# Fitting a minibinder to a nickel-responsive regulator

An arginine stands out on the sheet of our target, a putative nickel-responsive regulator from Archaea: its one positive charge pairs with both an aspartate and a glutamate of the starting binder. That 70-residue minibinder lays two helices across the target and runs a loop along one of its strands.

Target sequence: MGNSNGKNITRISISLPSDLLASFDRTSRKAGFTDRSKAIQTAMRMFISENEWISGDESSNGAGLIELLYDPHARNIEKTLTLIQHNYYHIVNASTHIHLDDDNCLEAIIVRGDARSIKRLAKELAENKGIKSVKVNFIKVI

Starting binder: QNFEIDVHIYNGNFDDEFAYALSILLKFLEFELEVAKAAGLSGDDEAYIKALEAFIEFLKKAIKEYRKNQ

Structure prediction before any mutation:
């Protein structure tokens, strides 16, 4: 059989504990999936994204969401975050500040570019006094 | 949840690959939110759930704003 010019679908069979599958189906339905195959695809993409983010090819291009939680009272925190993002203008596509409560603000940053630049940005953001957490969700695209 | 979210767009290039990637990221956050809710977490995790809801709303608004610009 020769190579086709189209995308290929591979069928597989897996054995799973019944309660795990039931929990997965229930959760995925609540998340808006009507198709187990698509829910599994999303879960697999999440797993791959997390593992490739930790140890993967930094030259890959993709899109990401950087999720910051920070103390708005930390000295110059918001000006510092803005200055750092300016240095990464080539990957920063959109952002917002979200006031959560008196001691907690969120910043959400949509990025597009190579994984190395996105990791560098996330690291620089995380290395500031007042930053409570930084999380990156990254999707490789070609 | 009702967050007042102002989306600041710095690069308006919105193509099918970027739109697809953002839609997958949105699905990731929605799935993560439902997992957190299903776990029956206490009020100690209320801030985490609020943050997920805010990030979901941000992505939805950003996608909408990108589509308006083209």
């Amino acid at each position: 059989m020769g190579n086709s010019n189209g995308k290929n679908i591979t069928r597989i069979s897996i054995s799973l504990p019944s309660d795990l599958l039931a929990s997965f189906d229930r959760t995925s339905r609540k998340a808006g999936f009507t198709d187990r195959s698509k829910a599994i695809q999303t879960a697999m993409r999440m797993f791959i994204s997390e593992n490739e983010w930790i140890s993967g090819d930094e030259s890959s291009n993709g899109a990401g969401l950087i999720e910051l939680l920070y103390d708005p009272h930390a000295r110059n925190i918001e000006k510092t975050l803005t200055l750092i993002q300016h240095n990464y203008y080539h990957i920063v596509n959109a952002s917002t500040h979200i006031h959560l409560d008196d001691d907690n603000c969120l910043e959400a940053i949509i990025v597009r570019g190579d994984a190395r630049s996105i990791k560098r940005l996330a690291k620089e953001l995380a290395e500031n006094k007042g930053i409570k957490s930084v999380k990156v969700n990254f999707i490789k695209v070609i | 949840q009702n967050f007042e979210i102002d989306v600041h767009i710095y690069n308006g290039n919105f193509d099918d690959e970027f739109a697809y990637a953002l839609s997958i990221l949105l699905k990731f956050l929605e799935f993560e939110l439902e997992v957190a809710k299903a776990a029956g977490l206490s009020g100690d995790d209320e801030a985490y759930i609020k943050a997920l809801e805010a990030f979901i709303e941000f992505l939805k608004k950003a996608i909408k704003e990108y589509r308006k610009n083209q």

All structures here are modeled, and the effects on binding are estimates that no experiment has tested. Edits always refer to the binder, and each mutant is made from and compared with the working design, the best so far.

## The sheet and its neighboring helices

What does I9V+L29P+V35L+F55D do? F55 rests on target E67, L106 and A108, while the other three only graze the target.

Result: The mutant is predicted to be neutral and is set aside. D55 meets target L65 and sits near the like charge of E67, while P29 makes no lasting contact. The contacts do not explain why this charge and a proline within a helix are tolerated.

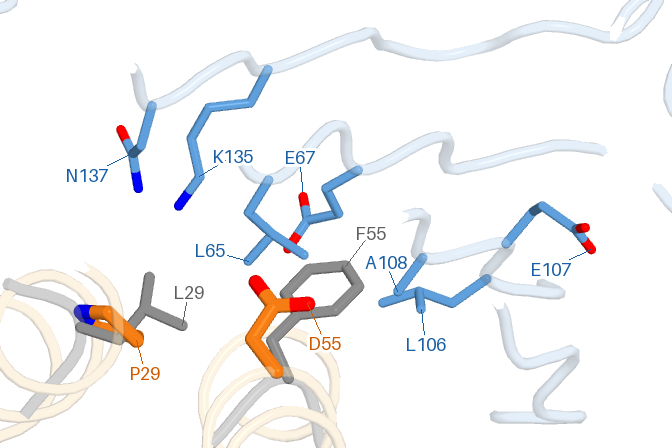
F55D and L29P near target L65, E67 and L106, with old side chains gray, new ones orange and target residues blue. The close-ups each come from a single predicted structure, whose polar contacts are dashed; the text goes by what most predictions agree on, which may be fewer bonds.

How does H8K+L25F+F31A+L41D fare? H8 pairs backbones with target S95, L25 touches G64, N137 and I139, and F31 lies against T27, S28, A31 and M46. L41 has no stable partner.

Result: It ranks far lower. F25 covers more of the sheet, but the alanine at 31 hardly reaches the target, and binder positions 8 and 11 lose their backbone hydrogen bonds. Either loss could outweigh the added packing.

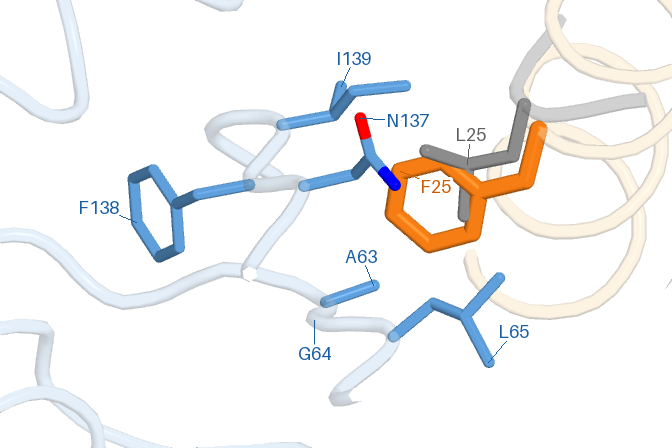
L25F beside target G64, N137 and I139.

What about I24A+A51S? I24 leans on target R45 and I139, and A51 on L106.

Result: The pair is predicted to be beneficial and becomes the working design. A24 keeps target I139 but releases R45, S51 stays on L106, and binder L22 gains I110. A smaller residue at 24 may let the helix settle differently, though neither edit is tested alone.

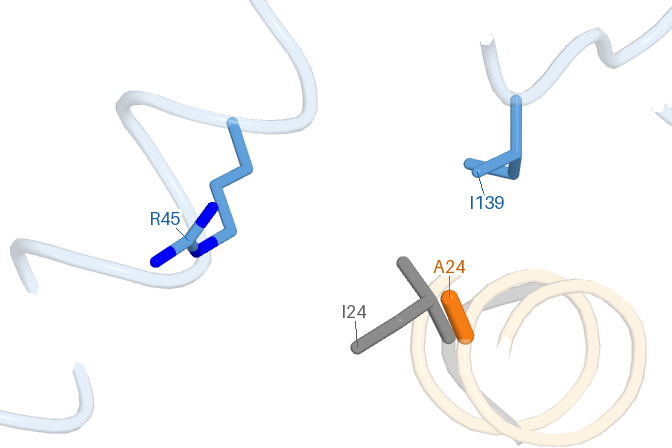
I24A beside target R45 and I139.

## The strand from N93 to T96

What happens with I5M+Y10I+E34Q+F55I? Y10 lies on target V92, N93 and A94 and hydrogen-bonds to S95. I5 touches T96 and I98, E34 skims K30 and A31, and F55 covers E67, L106 and A108.

Result: This mutant is predicted to bind much worse. I10 keeps a backbone bond to target N93 but loses the S95 bond and some packing. M5 lets go of T96, I55 trades A108 for L65, and Q34 rests on A31. A looser loop is a plausible cause.

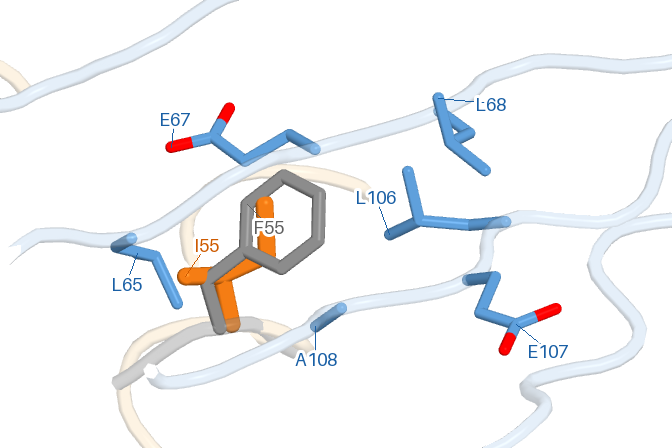
F55I among target L65, E67, L106 and A108.

How does Y10V+L25F compare? It replaces the tyrosine bonded to target S95 and the leucine over G64, N137 and I139.

Result: It ranks lower. F25 adds target A63, L65 and F138, while V10 loses A94 and the S95 bond. The missing tyrosine, an oversized ring at 25, or both may be responsible.

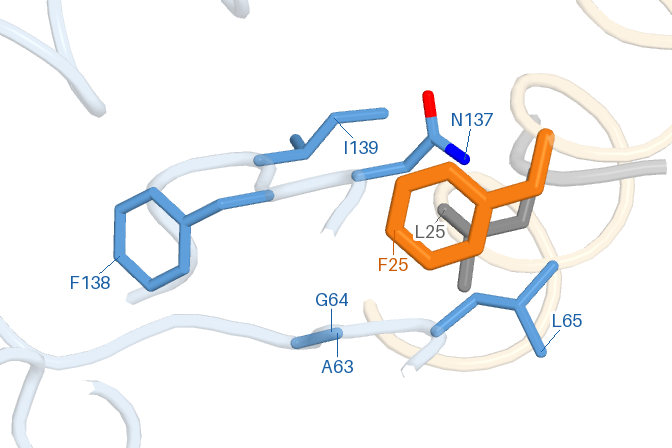
L25F with target A63, L65 and F138.

What does Y10I+F28Q+V35A+F55I change? Besides Y10 on the strand and F55 on the sheet, it alters F28, which contacts target R45, M46 and I139, and V35, which brushes T27.

Result: The combination is predicted to be deleterious. I10 again lacks the bond to target S95, I55 loses A108, and Q28 retains only M46. Removing three aromatic rings probably leaves the interface less well filled.

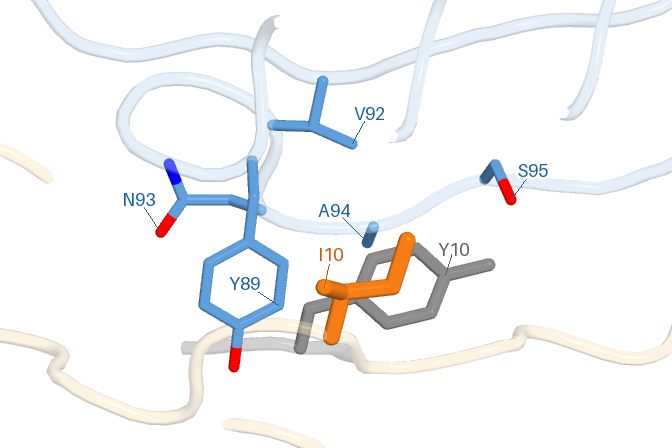
Y10I beside target V92, N93 and S95.

And V7A+Y10F? V7 sits loosely by target A94, S95 and T96, and Y10 offers its hydroxyl to S95.

Result: The mutant ranks far lower. F10 preserves the ring's packing and A7 gains a backbone bond to target T96, but the S95 bond disappears, as does binder N11's pairing with N93. Every replacement of Y10 removes the hydroxyl, suggesting that it matters, although other edits always accompany the change.

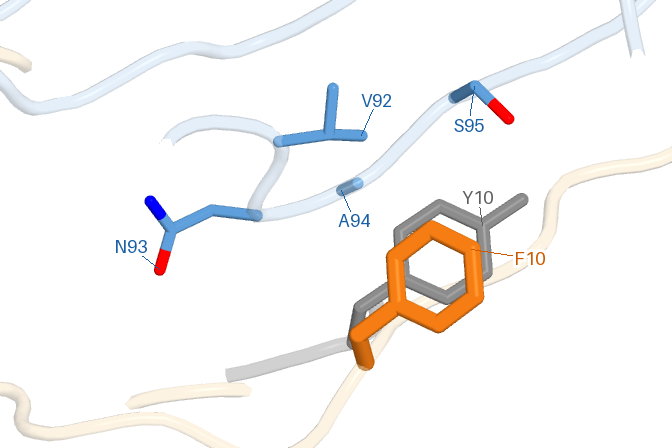
Y10F against target V92, N93, A94 and S95.

## Along the binder's first helix

What follows from A24N+F28Y? Both original residues touch target I139, and F28 also reaches R45 and M46.

Result: The effect is predicted to be neutral, so the working design stays. N24 still meets target I139, and Y28 lies on M46 and N137. These positions appear to accept some polarity.

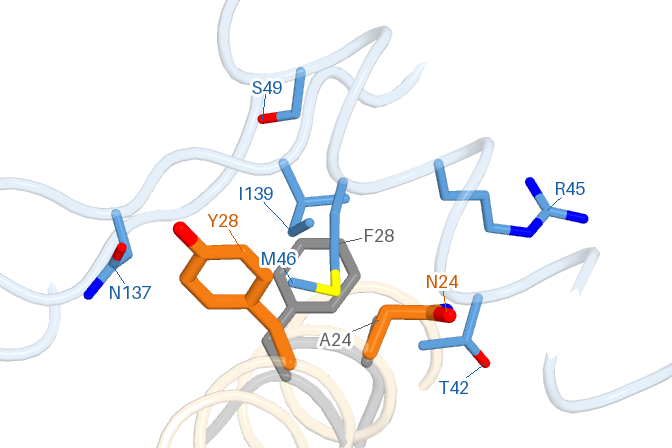
F28Y and A24N near target M46, N137 and I139.

How does H8K+A21F+A47L+Y48R turn out? H8 pairs with target S95, and A21 touches only I139. A47 has no regular partner, and Y48 just reaches K135.

Result: It is predicted to bind better, and all four edits enter the working design. F21 spreads over target G62, A63, I139, K140 and V141, L47 finds N104, and K8 keeps the backbone bond. R48 makes no persistent contact. The ring plausibly fills space above the small glycine and alanine, but it cannot take sole credit.

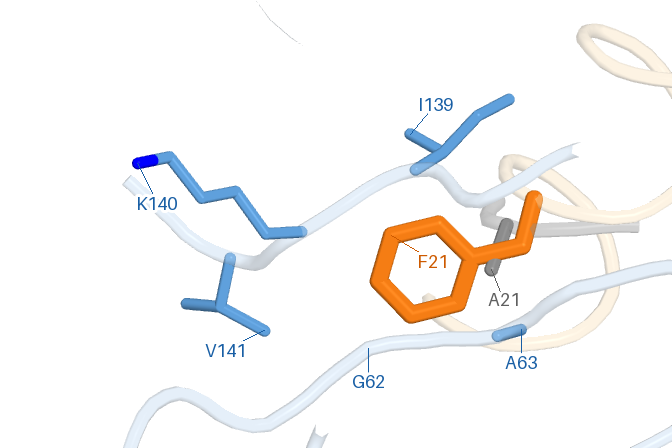
A21F with target G62, A63, I139, K140 and V141.

What does F3M+F31Y do at the margins of the site? F3 sits on target I98 and L100, and F31 on T27 and A31.

Result: The pair is predicted to be strongly deleterious. Neither M3 nor Y31 holds a stable contact. Methionine may miss the flat fit of a ring, and tyrosine's hydroxyl may be hard to accommodate against the target helix.

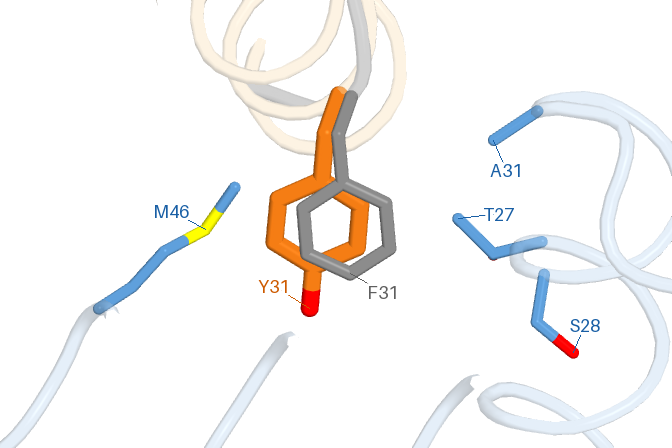
F31Y near target T27, S28, A31 and M46.

Where does F3Y+N13Y+L25V+L29R land? F3 touches target I98 and L100, and L25 covers G64, N137 and I139. N13 grazes R112, as L29 does L65, E67 and N137.

Result: It ranks far lower. Y3 keeps its partners, Y13 meets target R112, and V25 shifts to M46 and L65. R29 forms salt bridges with target E50 and E67 but approaches positive K135, and binder E17 loses its bridge to R112. The new charge pairs may come at the price of a displaced helix.

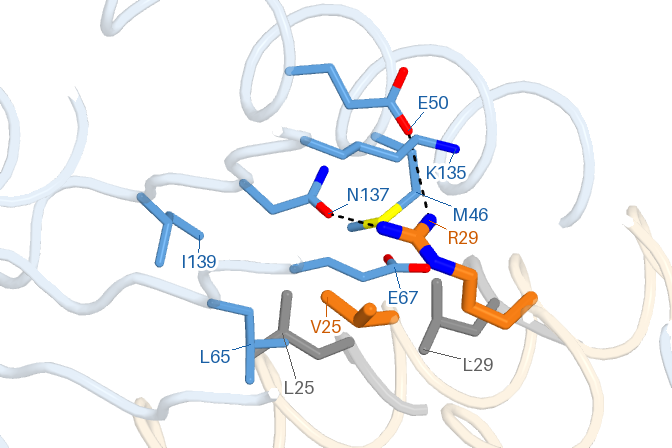
L25V and L29R among target E50, L65, E67 and K135.

What about E17R+E32I? These glutamates form salt bridges with target R112 and K135, respectively.

Result: The mutant is predicted to bind much worse. It cannot be placed reliably on the target, so its contacts are unknown. Removing both negative charges and putting an arginine near target R112 is a likely cause.

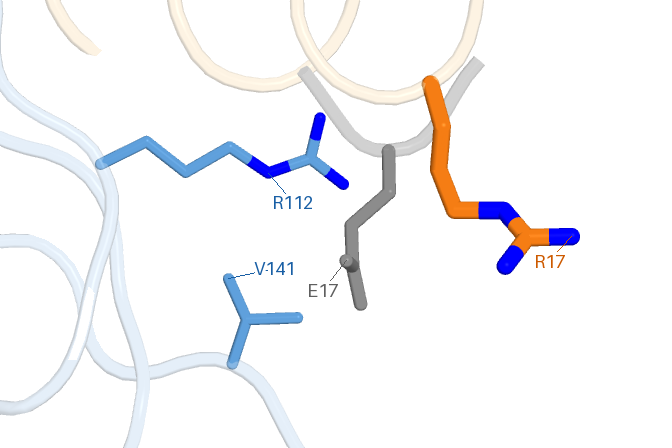
E17R with target R112 and V141.

How does L25F+S51E perform? L25 lies over target G64, N137 and I139, and S51 against L106.

Result: It ranks far below the working design. F25 exchanges target G64 for L65, and E51 lands near negative E67. Crowding and repulsion could outweigh a new salt bridge from binder R48 to E67.

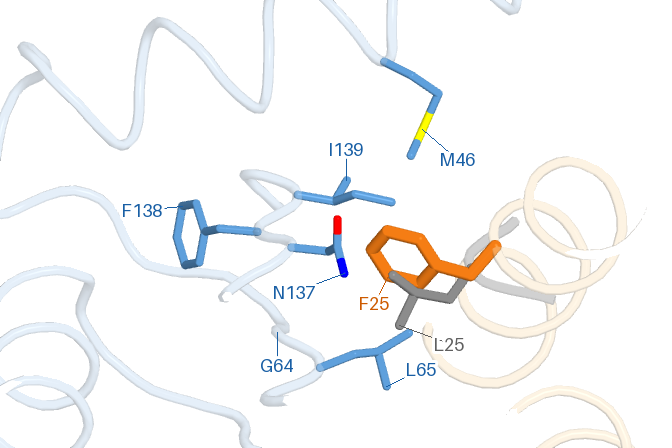
L25F near target G64, L65, N137 and I139.

What comes of I9R+D15Q+L25N+S51F? I9 skims target N93 and A94, D15 pairs with R112, L25 occupies the patch around G64, and S51 touches L106.

Result: The set is predicted to be strongly deleterious, and no dependable binding position emerges. Losing a salt bridge and making a hydrophobic contact polar are reasonable suspects, with no contacts to confirm either.

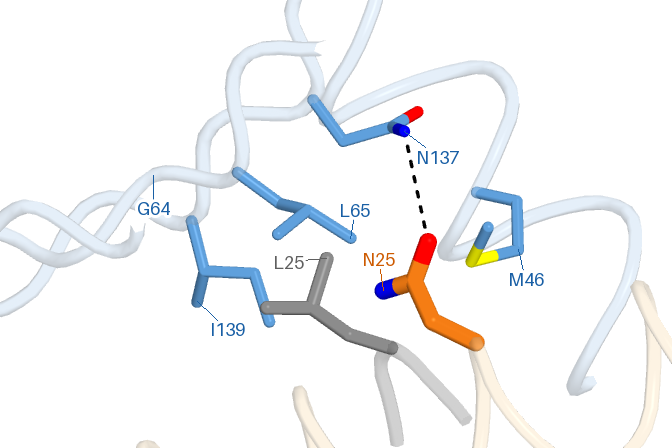
L25N with target G64, N137 and I139.

## Around N93, L106 and R112

What is the effect of D6H+K8G+N11Y+K27Y? D6, K8 and N11 make backbone hydrogen bonds with target T96, S95 and N93, respectively, and K27 rests on F33.

Result: This mutant ranks far lower. Y27 keeps target F33, but those loop bonds vanish, along with binder Y10's bonds to N93 and S95. Side chains influence backbone shape, and flexible glycine may help the loop peel away.

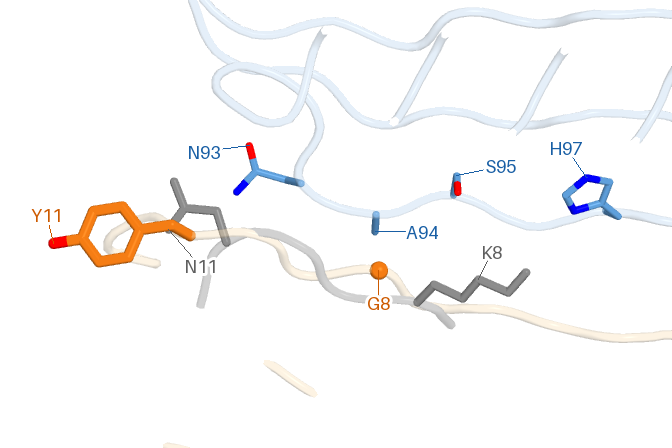
N11Y and K8G along target N93, A94, S95 and H97.

How about S51E+Y66L? S51 contacts target L106, and Y66 hydrogen-bonds to the backbone of N93.

Result: It is predicted to bind worse. E51 stays on target L106, but L66 cannot make the tyrosine's bond, and binder Y10 loses its bond to S95. Weaker attachment to the strand may contribute, as may the larger, charged residue at 51.

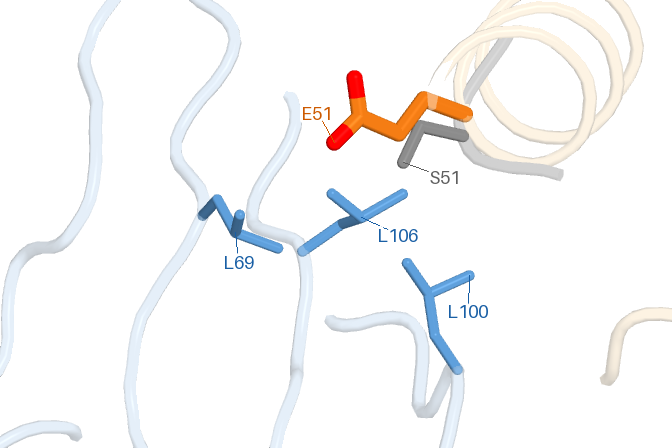
S51E near target L69, L100 and L106.

What does F18Y+F21V bring? F18 nestles among target A63, N93, I110 and R112, while F21 spans G62, A63 and I139 through V141.

Result: The mutant ranks lower. Y18 keeps its neighbors and adds a hydrogen bond to target N93, but V21 reaches only A63 and I139. The new bond probably fails to repay the lost coverage.

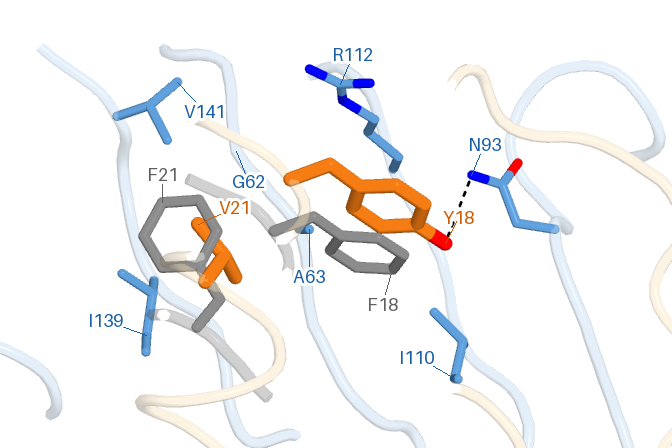
F18Y and F21V among target A63, N93, R112 and I139.

How does K8W+S51Y compare? K8 pairs backbones with target S95, and S51 sits against L106.

Result: The pair is predicted to be strongly deleterious. W8 and Y51 both keep those interactions, so the contacts leave the drop unexplained. Bulk at 51 is a possibility, since every mutant with a residue larger than serine there ranks lower.

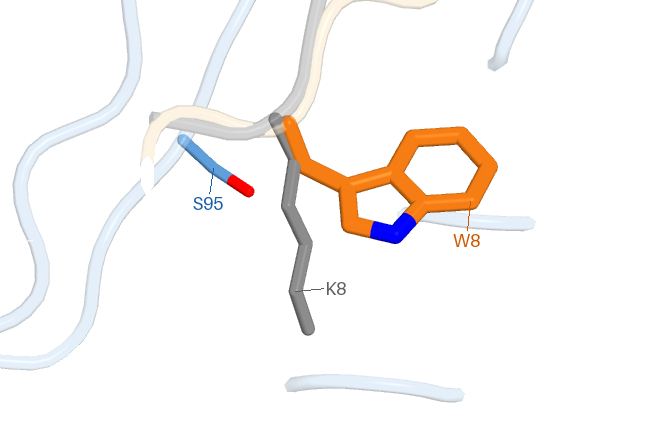
K8W beside target S95, with the old binder overlaid on the new pose.

What happens with N13D+D44E? N13 lightly touches target R112, and D44 has no consistent partner.

Result: The mutant ranks about the same and is not carried forward. Neither new residue settles against the target, which may be why so little changes.

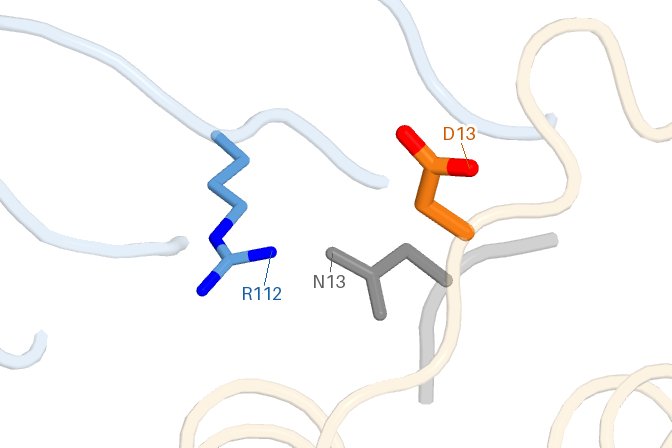
N13D near target R112.

## The whole interface

The best design carries H8K+A21F+I24A+A47L+Y48R+A51S. It ranks far higher than the start, and its interface is modeled with confidence.

Final binder: QNFEIDVKIYNGNFDDEFAYFLSALLKFLEFELEVAKAAGLSGDDELRIKSLEAFIEFLKKAIKEYRKNQ

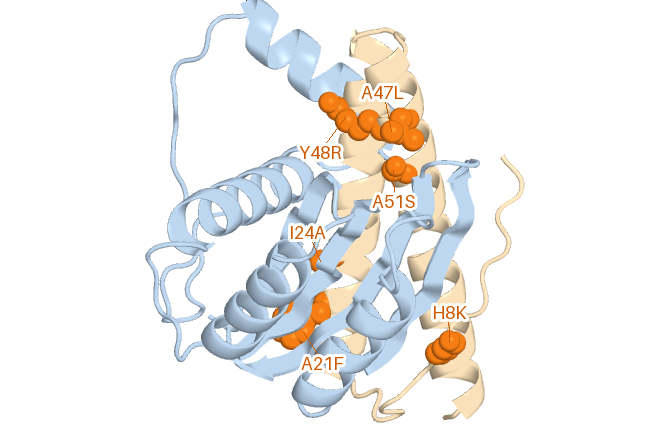
The final complex, with the target pale blue, the binder pale orange and side chains that differ from the start as orange spheres.

The predictions favor a loop whose backbone bonds to target N93, S95 and T96, supported by binder tyrosines at 10 and 66. They also favor acidic binder residues at 15 and 17 facing target R112, and at 32 facing K135. Because every mutant combines edits, these preferences are inferences.

For packing, the favored binder has phenylalanine at 3, 18, 21 and 31, leucine at 25, and a small residue at 51. Binder F58 covers much of the sheet but is never varied, while 24, 28 and 55 tolerate some substitutions. The predictions argue against resizing L25, placing bulk or negative charge at 51, removing Y10's hydroxyl, loosening the loop, or facing target R112 with a positive charge.